Recognition of a fungal ABM domain protein by an antibody Fv

The starting design is an antibody Fv modelled against a helical stretch and a neighbouring strand of an ABM domain-containing protein from Sordariomycetes. Every structure and outcome described here reflects how a prediction model sees the interface, and none comes from the laboratory.

Target sequence: MASETPALSVHVKITVDPTKTDDFLKALRPTYEHVIAEPKNTFFELYRGTTPGVFVIVENWNADSDYMFNVQIKKDYYRPYHAALKDMLLKPVEHEIYSRMPGNEWTSVKQDS

Starting design: VH: QVQLVQSGAEVKKPGSSVKVSCKASGYIFTSLRLNWVRQAPGQGLEWIGQINVSKGKTNYNAKFQGRVTITVDKSTTTAYMELSSLRSEDTAVYFCAGRSDLSLIIGFGYWGQGTTVTVSS VL: DIQMTQSPSSLSASVGDRVTITCKASQDIGDFLAWYQQKPGKAPKFLIYYFLDSAWGVPDRFSGSGSGTDFTLTISSLQPEDFATYFCQQFYGLPWTFGQGTKLEIK

Predicted starting complex, target first:
């Protein structure tokens, strides 16, 4: 509790026109590069769903929800991506926020060799 | 799924105070960012202030110049807005409105039914 | 403070019409604008935050557009239940501020 860095996970589900999947990835790339450069971002992974056009992003942040709402989501580098995404979406983007478990006790990350 | 239910109408005299309650039921009370918004008769919406329920941190519209206090009681899942030194121009419907800190988006997705406060001599 | 100015203040239209309501911010607010619908005697109802909105039950005839300072709410084919007052609200920076409202009336 005391001195712990705030930690949350944002789960984002995106459903785009399946014929625009390559366009989606191209539009996302610049924003991805900015996000992973943020000191407070500790994890970012993009997943492809089994249904064509469905993607999930898992982002972990050393930040609380107030920082995310008031600072992070308001960064200008999201604007080109959001503008492009609007033309690709089949439904609104879905978000859920979770508190990460403390102390990394439930975290295991291994890299492919 | 979150429901906000407010206290009943109040008639007050100038110079007095009013305390409006907003009881939340449904999802997690401590995940709410609760706001108070008022609407004078025939007028638009005016934001009064907000509270982060879990941390107790408040922000107020400077227009209310220290006349407003927003508090929460976590044990009863109830928020309160107290407005002091009432004037006739404070006559309005007062709404509690909220958003969840479990979402990064969205204006006020949850609204109480409103509480009419009438200030008259 | 960020001022939000809506146009028009009121609008008369018929069922089936396409209507457009605009909201202008006094500074660049990015995409951080919400729209609300309010019927007489009721609380406002969150309607659209058009990029990231997940408001269930909002009919497809409602759409939002714009970025920066100029925003538009469009209702493509008015229904009887759409006659109400509409408000925009910025959530870019404190204090949160609303447009003055647009009253949409039946012709």
């Amino acid at each position: 509790m005391a001195s712990e860095t705030p930690a949350l996970s944002v789960h984002v589900k995106i459903t785009v026109d399946p014929t625009k999947t390559d366009d989606f990835l191209k539009a996302l790339r610049p924003t991805y590069e900015h996000v992973i450069a943020e000191p407070k971002n500790t994890f970012f992974e993009l997943y492809r769903g089994t249904t064509p056009g469905v993607f999930v992003i898992v982002e972990n942040w050393n930040a609380d929800s107030d920082y995310m709402f008031n600072v992070q989501i308001k960064k200008d580098y999201y604007r080109p991506y959001h503008a492009a995404l609007k033309d690709m979406l089949l439904k609104p983007v879905e978000h859920e926020i979770y508190s990460r478990m403390p102390g990394n006790e439930w975290t295991s990350v291994k890299q492919d060799s | 799924q979150v429901q906000l239910v407010q206290s009943g109408a109040e008639v007050k005299k100038p110079g007095s105070s009013v305390k409006v309650s907003c009881k939340a039921s449904g999802y997690i009370f401590t995940s709410l960012r609760l706001n108070w918004v008022r609407q004078a008769p025939g007028q638009g919406l005016e934001w009064i202030g907000q509270i982060n329920v879990s941390k107790g941190k408040t922000n107020y519209n400077a227009k209310f110049q220290g006349r407003v206090t927003i508090t929460v009681d976590k044990s009863t899942t109830t928020a309160y807005m107290e407005l002091s030194s009432l004037r006739s121009e404070d006559t309005a419907v007062y709404f509690c409105a909220g958003r969840s800190d479990l979402s990064l988006i969205i204006g006020f997705g949850y609204w109480g039914q409103g509480t009419t406060v009438t200030v008259s001599s | 403070d960020i001022q939000m100015t809506q146009s028009p203040s009121s609008l008369s239209a018929s069922v089936g019409d396409r209507v457009t309501i605009t909201c202008k911010a006094s500074q660049d607010i990015g995409d951080f604008l919400a729209w609300y619908q309010q019927k007489p005697g009721k609380a406002p109802k969150f309607l659209i935050y058009y990029f990231l909105d997940s408001a269930w039950g909002v009919p497809d005839r409602f759409s939002g557009s714009g970025s920066g300072t100029d925003f538009t709410l469009t209702i493509s084919s008015l229904q009887p239940e759409d006659f109400a007052t509409y408000f925009c609200q910025q959530f870019y920076g404190l204090p949160w501020t609303f447009g003055q409202g647009t009253k949409l009336e039946i012709k």

Binder residues carry HC for the heavy chain or LC for the light chain, and all others belong to the target. Numbering is sequential along each chain and follows no antibody scheme.

At one edge of the site, HC Arg33 and HC Asn52 bond with Asp66, and HC Lys55 pairs with Asp64. HC Arg99 and LC Trp96 rest on Phe69, while the third heavy-chain loop reaches Met68 and the strand bearing His95 and Ile97. LC Phe32 covers Ile73 and Lys74, and the backbones of LC Phe91 and LC Tyr92 hydrogen-bond to Lys74. Farther along, LC Asp28 pairs with Arg79, and LC Phe51 lies against His82 and Lys86. Each trial is made on, and compared with, the best design so far, called the incumbent.

Trial 1 combines LC p.Gly30Tyr with LC p.Phe51Asp and comes out far behind in the prediction. The tyrosine packs against Asp76 and Arg79 and hydrogen-bonds to Asp76, where glycine offered almost nothing. The aspartate forms a salt bridge with Lys86 but gives up the ring's packing on His82. An exposed ion pair may be poor compensation for aromatic contact, though the tyrosine could also be responsible.

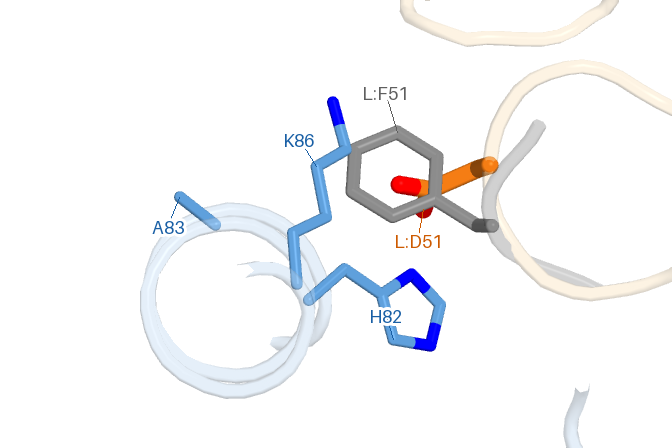
LC p.Phe51Asp beside His82, Ala83 and Lys86, with the old side chain gray, the new one orange and target residues blue. Only one of the repeated predictions is pictured each time, with dashes for its possible hydrogen bonds; the text counts only contacts that most of the models share.

Trial 2 makes HC p.Lys55Gly, HC p.Leu102Val and LC p.Phe32Gly, giving a much poorer predicted binder. The model can no longer place it with confidence. Previously these positions supplied the Asp64 salt bridge, a backbone hydrogen bond to Ile97 and the cover over Ile73 and Lys74. Stripping away an aromatic ring is a plausible cause, but the changes cannot be separated.

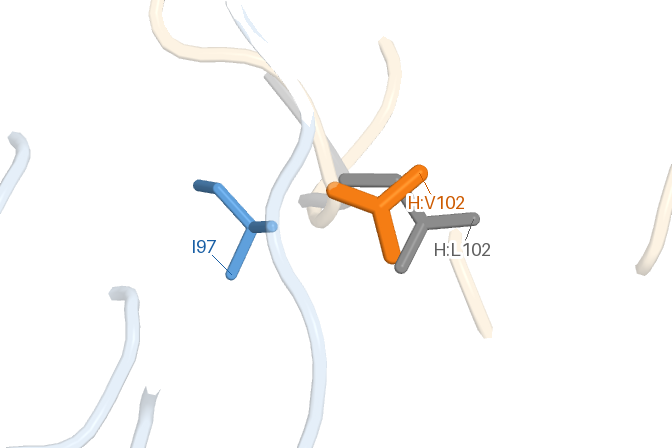
HC p.Leu102Val next to the target's Ile97.

In trial 3, LC p.Tyr50Phe and LC p.Trp96Tyr leave the prediction essentially level. The new rings do not keep the old contacts with Lys86 and Phe69, respectively. Elsewhere HC Asp101 gains a hydrogen bond to Ser65, and HC Asn52 loses its bond to Asp66. Neither original ring appears essential, and the starting design remains the incumbent.

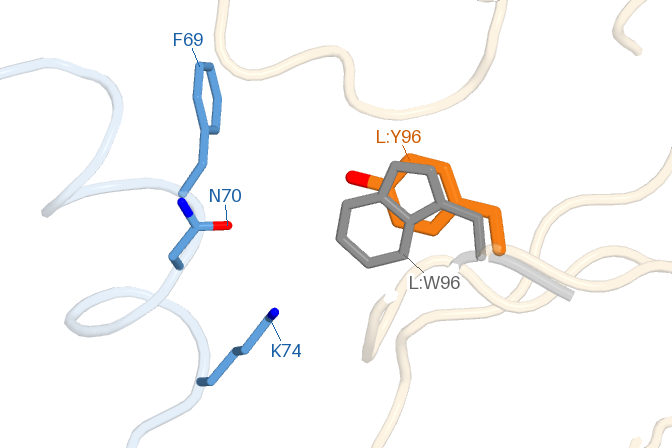
LC p.Trp96Tyr with the target's Phe69, Asn70 and Lys74.

With HC p.Leu104Arg, LC p.Phe32Met and LC p.Asp53Thr, trial 4 falls far behind in the prediction. The leucine lay against Met68 and Ile97, whereas the arginine packs on His95 instead. Methionine keeps the contacts with Ile73 and Lys74, and threonine only grazes Pro92, Val93 and His95. Backbone bonds to Ile97 and Lys74 disappear, although others form to His82 and Val93. A charged side chain probably suits the nonpolar Met68 and Ile97 patch badly, but it is not tested alone.

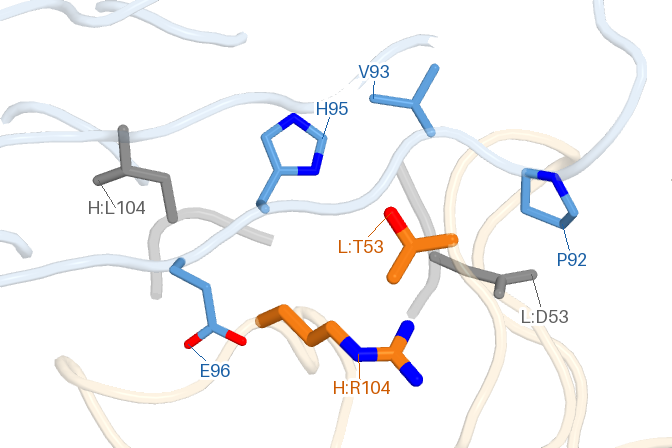
HC p.Leu104Arg and LC p.Asp53Thr near the target's Pro92, Val93, His95 and Glu96, with the old binder superimposed on the new pose.

Trial 5 introduces HC p.Arg33His, HC p.Leu102Met and LC p.Asp31Trp, and the result is a poorer predicted binder. Histidine, shorter and mostly neutral, loses the arginine's salt bridge to Asp66 and hydrogen bond to Ser65. The backbone bond from HC position 102 to Ile97 also goes. Tryptophan adds packing on His82 and Ala83, apparently too little to offset the polar losses.

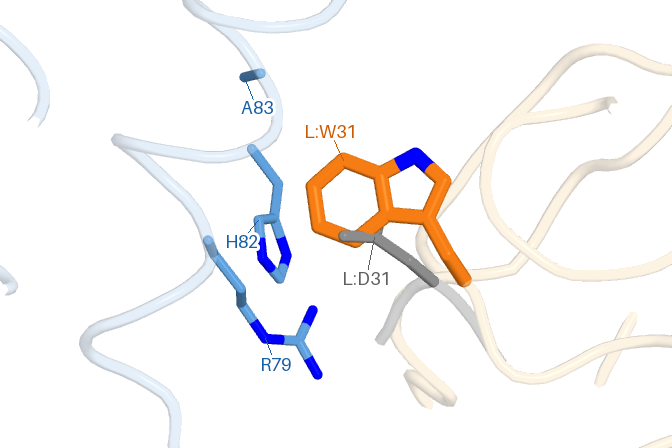
LC p.Asp31Trp among the target's Arg79, His82 and Ala83.

Trial 6 pairs LC p.Asp31Glu with LC p.Asp53Ser and comes out ahead in the prediction. The aspartate at LC position 31 scarcely reached His82, but glutamate, one methylene longer, both packs against it and hydrogen-bonds to it. The serine merely brushes Pro92 and Val93, replacing a residue with no lasting contact. Extra reach is the more visible explanation, though removing the other charge may help. Both changes enter the incumbent.

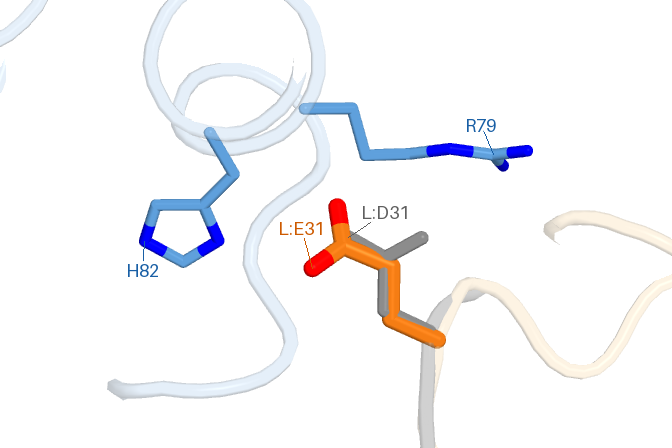
LC p.Asp31Glu with the target's Arg79 and His82.

HC p.Arg99Ile and LC p.Tyr92Asn make trial 7 a far poorer predicted binder. Asparagine preserves the backbone bond to Lys74, but isoleucine does not reproduce the arginine's packing on Phe69. Arginine's length and flat, cationic tip suit an aromatic partner, so its removal is the likelier cause.

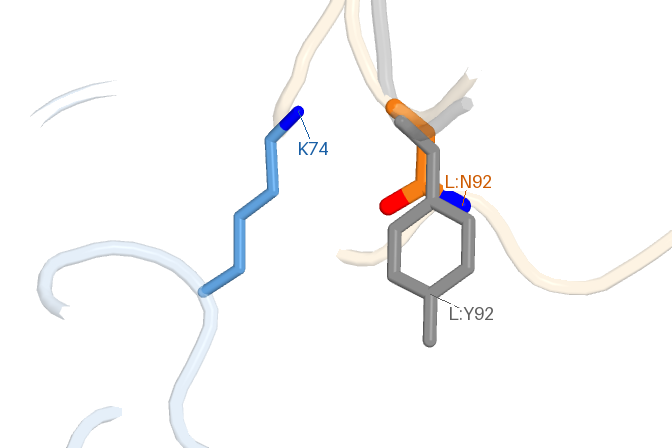
LC p.Tyr92Asn beside the target's Lys74.

Trial 8, carrying HC p.Asn52Gln and HC p.Asp101Glu, comes out behind in the prediction. Each change lengthens a side chain while keeping its chemical group, and the respective hydrogen bonds to Asp66 and Ser65 are lost. LC Phe91 also releases Lys74, while LC Ser53 gains a bond to the Val93 backbone. Extra length helps only where there is a gap to span, and this edge may have none.

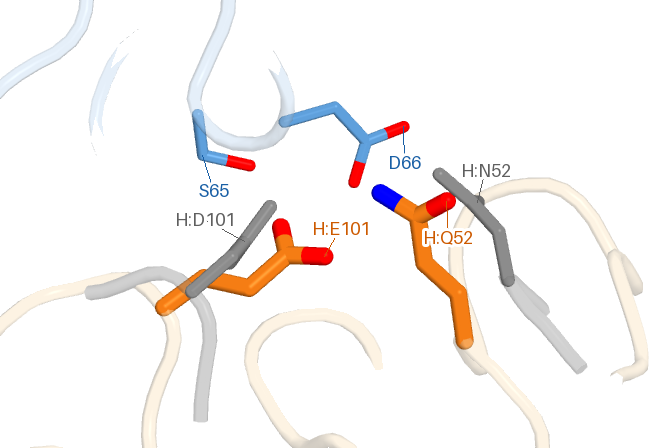
HC p.Asp101Glu and HC p.Asn52Gln near the target's Ser65 and Asp66.

Trial 9 changes three neighbours, LC p.Phe91Leu, LC p.Tyr92His and LC p.Gly93Thr, with no clear effect on the prediction. The leucine and histidine retain the backbone bonds to Lys74, and the threonine loses only a glancing contact. Gains elsewhere, including a salt bridge from HC Lys55 to Asp66, bring no net advantage. A loop that binds through its main chain can plausibly accept varied side chains. The incumbent stays.

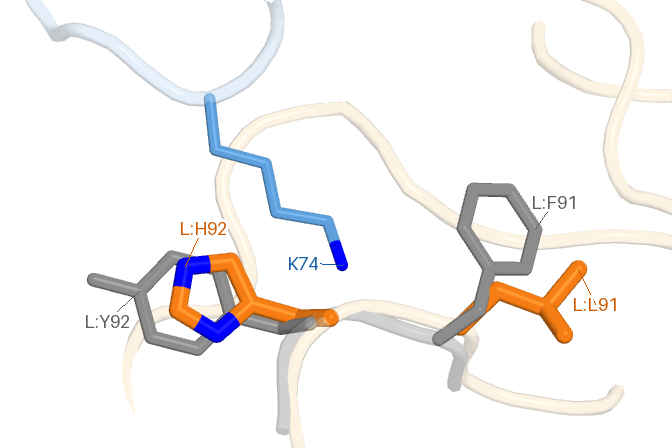
LC p.Phe91Leu and LC p.Tyr92His beside the target's Lys74.

In trial 10, HC p.Ile106Pro and LC p.Phe91Thr give a predicted binder on a par with the incumbent. Proline packs on Phe69 as isoleucine did, threonine keeps the backbone bond to Lys74, and HC Ile105 settles against His95. The substitutes seem to do the same work as the originals, and neither is kept.

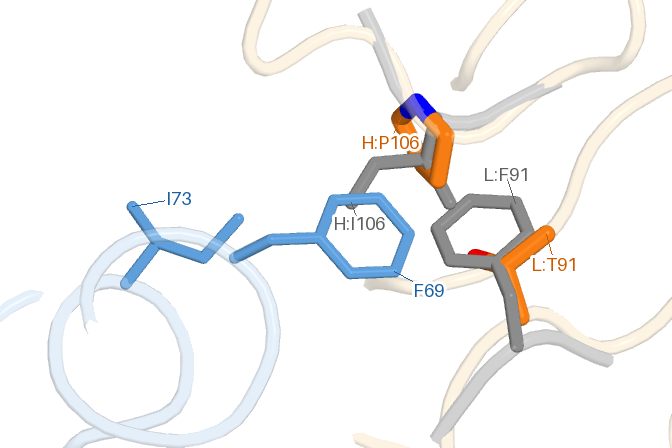
HC p.Ile106Pro and LC p.Phe91Thr with the target's Phe69 and Ile73.

Trial 11 brings together HC p.Leu102Arg, HC p.Ser103Thr and LC p.Gly30Ser, yielding a better predicted binder. The threonine hydrogen-bonds to His95, where the former serine only skimmed Ile97. The new LC serine packs against Arg79, and HC Leu104 extends its contact to Phe69. The arginine loses the backbone bond to Ile97. Small additions at separate sites may outweigh that loss, but no single change can be credited. All three are carried forward.

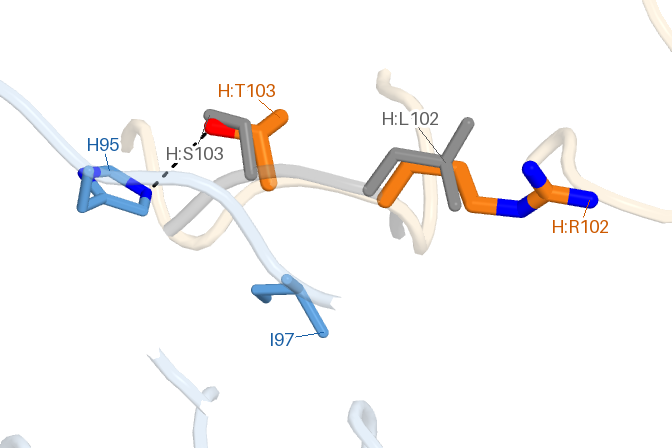
HC p.Ser103Thr and HC p.Leu102Arg along the target's His95 and Ile97.

HC p.Lys57Asn and LC p.Leu94Phe, in trial 12, leave the prediction about where it was. Neither position holds a persistent contact with the target before or after, which probably explains the indifference. The incumbent is retained.

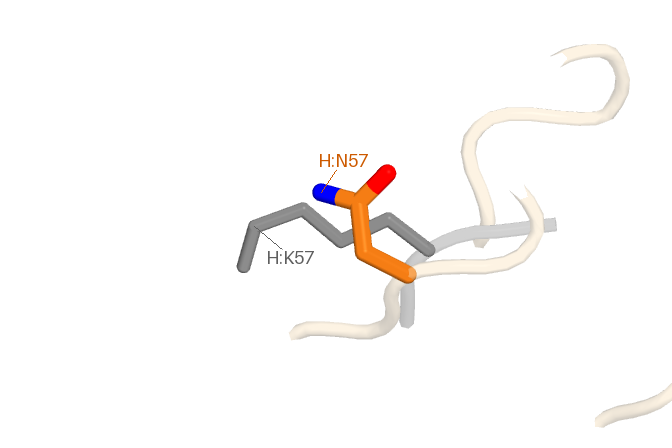
HC p.Lys57Asn, with no target residue near enough to be drawn.

Trial 13 applies HC p.Arg33Ser and HC p.Arg102Tyr and lands behind in the prediction. Serine cannot maintain the salt bridge to Asp66. The backbone bond to Ile97 returns with tyrosine, but HC Thr103 loses His95, HC Leu104 leaves Met68 and HC Asp101 loses its backbone bond to Ser65. As in trial 5, the setback is consistent with Asp66 favoring a long, positive partner at HC position 33.

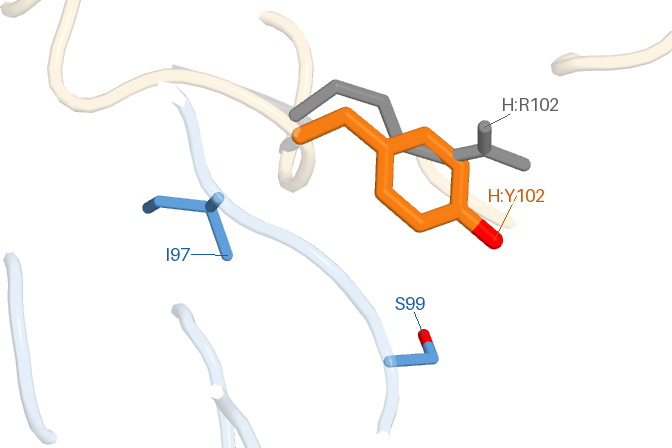
HC p.Arg102Tyr near the target's Ile97 and Ser99.

Trial 14 tests HC p.Lys57Asn with LC p.Phe51Tyr and is neither ahead nor behind in the prediction. The asparagine again stays clear of the target. Tyrosine keeps the packing on His82 and adds Ile73, while the HC Thr103 bond to His95 lapses. Set beside the aspartate of trial 1, this suggests that either ring serves at LC position 51. The changes are not adopted.

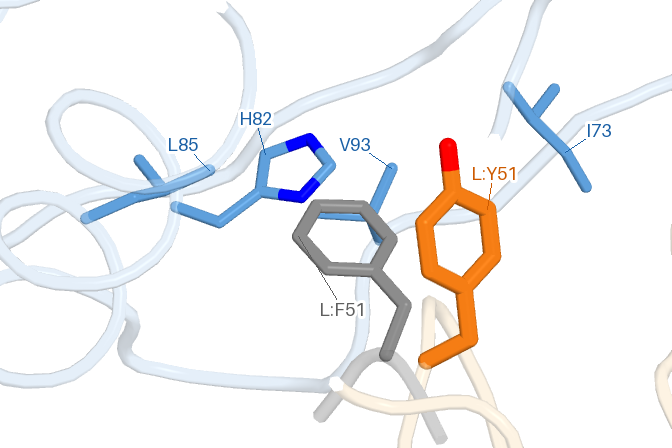
LC p.Phe51Tyr among the target's Ile73, His82, Leu85 and Val93.

Trial 15 combines HC p.Ile106Phe, LC p.Asp28Ser and LC p.Ser30Tyr to give a poorer predicted binder. Phenylalanine reaches Ile73 as well as Phe69, and tyrosine keeps the Arg79 packing while bonding to Asp76. The salt bridge from LC position 28 to Arg79 is lost, although LC Glu31 forms one instead, and HC Thr103 lets go of His95. With gains and losses so mixed, the contacts do not settle the cause.

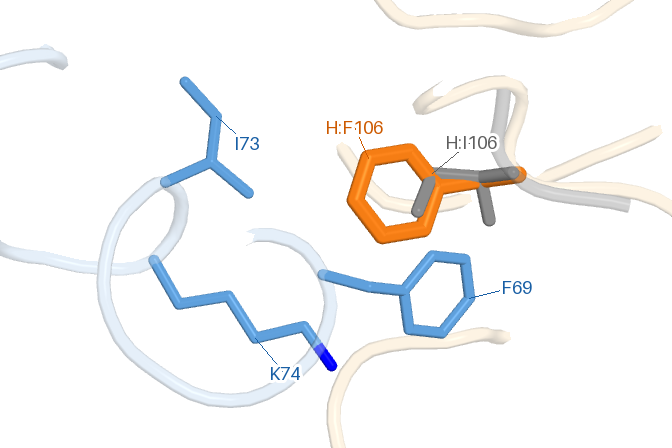
HC p.Ile106Phe with the target's Phe69, Ile73 and Lys74.

With HC p.Ser31Asp and LC p.Leu94Phe, trial 16 draws level in the prediction. Both positions were out of contact, and now the phenylalanine just grazes Asn70. Hydrogen bonds rearrange around Ser65, Asp66 and Ile97, and HC Leu104 slips off Met68, without net effect. These positions appear peripheral, and the incumbent stands.

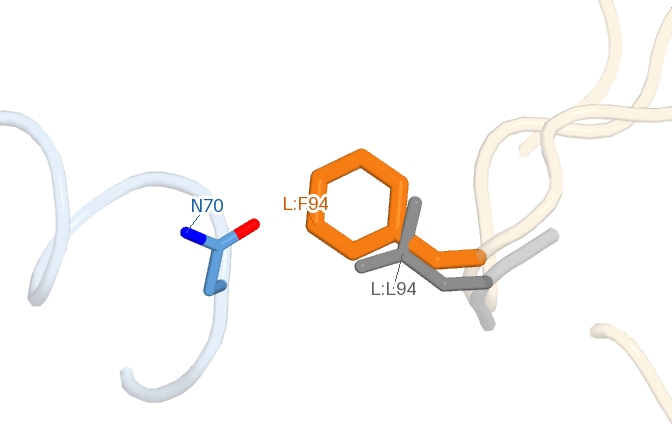
LC p.Leu94Phe near the target's Asn70.

Trial 17 makes HC p.Asn52Lys, HC p.Arg99Glu and HC p.Arg102Ser and comes out far behind in the prediction. Lysine trades the hydrogen bond to Asp66 for one to Ser65, and glutamate abandons Phe69. The backbone bond to Ile97 reappears with serine, but neighbouring loop residues lose contacts with Ser65, His95 and Met68. A large setback again accompanies removal of HC Arg99, which suggests its importance without isolating it.

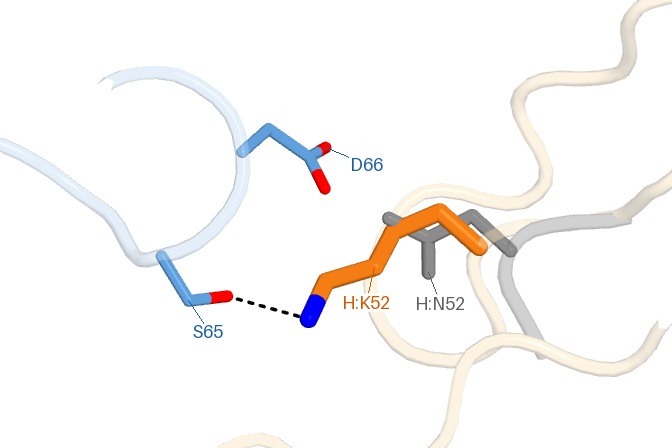
HC p.Asn52Lys beside the target's Ser65 and Asp66.

The best design overall is that of trial 11, a better predicted binder than the start, with a confidently modelled interface. It carries HC p.Leu102Arg, HC p.Ser103Thr, LC p.Gly30Ser, LC p.Asp31Glu and LC p.Asp53Ser.

Final design: VH: QVQLVQSGAEVKKPGSSVKVSCKASGYIFTSLRLNWVRQAPGQGLEWIGQINVSKGKTNYNAKFQGRVTITVDKSTTTAYMELSSLRSEDTAVYFCAGRSDRTLIIGFGYWGQGTTVTVSS VL: DIQMTQSPSSLSASVGDRVTITCKASQDISEFLAWYQQKPGKAPKFLIYYFLSSAWGVPDRFSGSGSGTDFTLTISSLQPEDFATYFCQQFYGLPWTFGQGTKLEIK

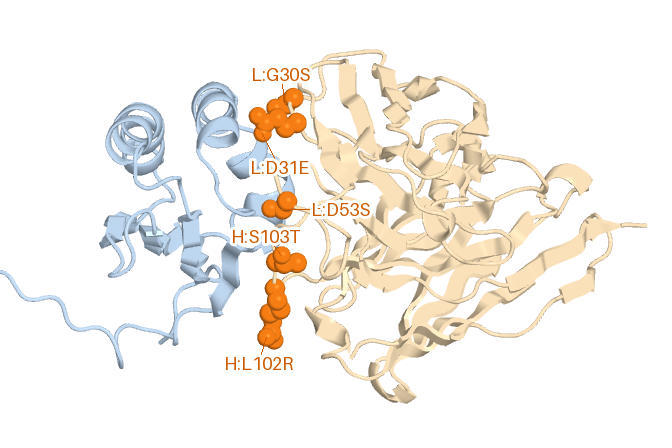
The whole final complex, with the target pale blue, the binder pale orange and side chains that differ from the start shown as orange spheres.

Since every trial bundles changes, the preferences of single positions remain inferences. At the centre of this target, the predictions favor HC Arg99 against Phe69, nonpolar HC Leu104 across Met68, Phe69 and Ile97, and a substantial side chain such as LC Phe32 over Ile73 and Lys74. At one edge they favor positive HC Arg33 and short, polar HC Asn52 and HC Asp101 for Asp66 and Ser65, with HC Thr103 near His95 on the strand. At the other they favor acidic LC Asp28 and small LC Ser30 by Arg79, and both the reach of LC Glu31 and an aromatic ring at LC position 51 for His82. Lys74 is also held through the backbone at LC positions 91 and 92, where side chains can vary.

The predictions argue against replacing HC Arg33 or HC Arg99, lengthening the residues facing Ser65 and Asp66, or putting charge at HC position 104 or LC position 51. Tyrosine at LC position 30 and glycine at LC position 32 appear only in poorer predicted binders. The backbone bond from HC position 102 to Ile97 seems dispensable, and is not worth pursuing at the expense of the packing and charge pairs around it.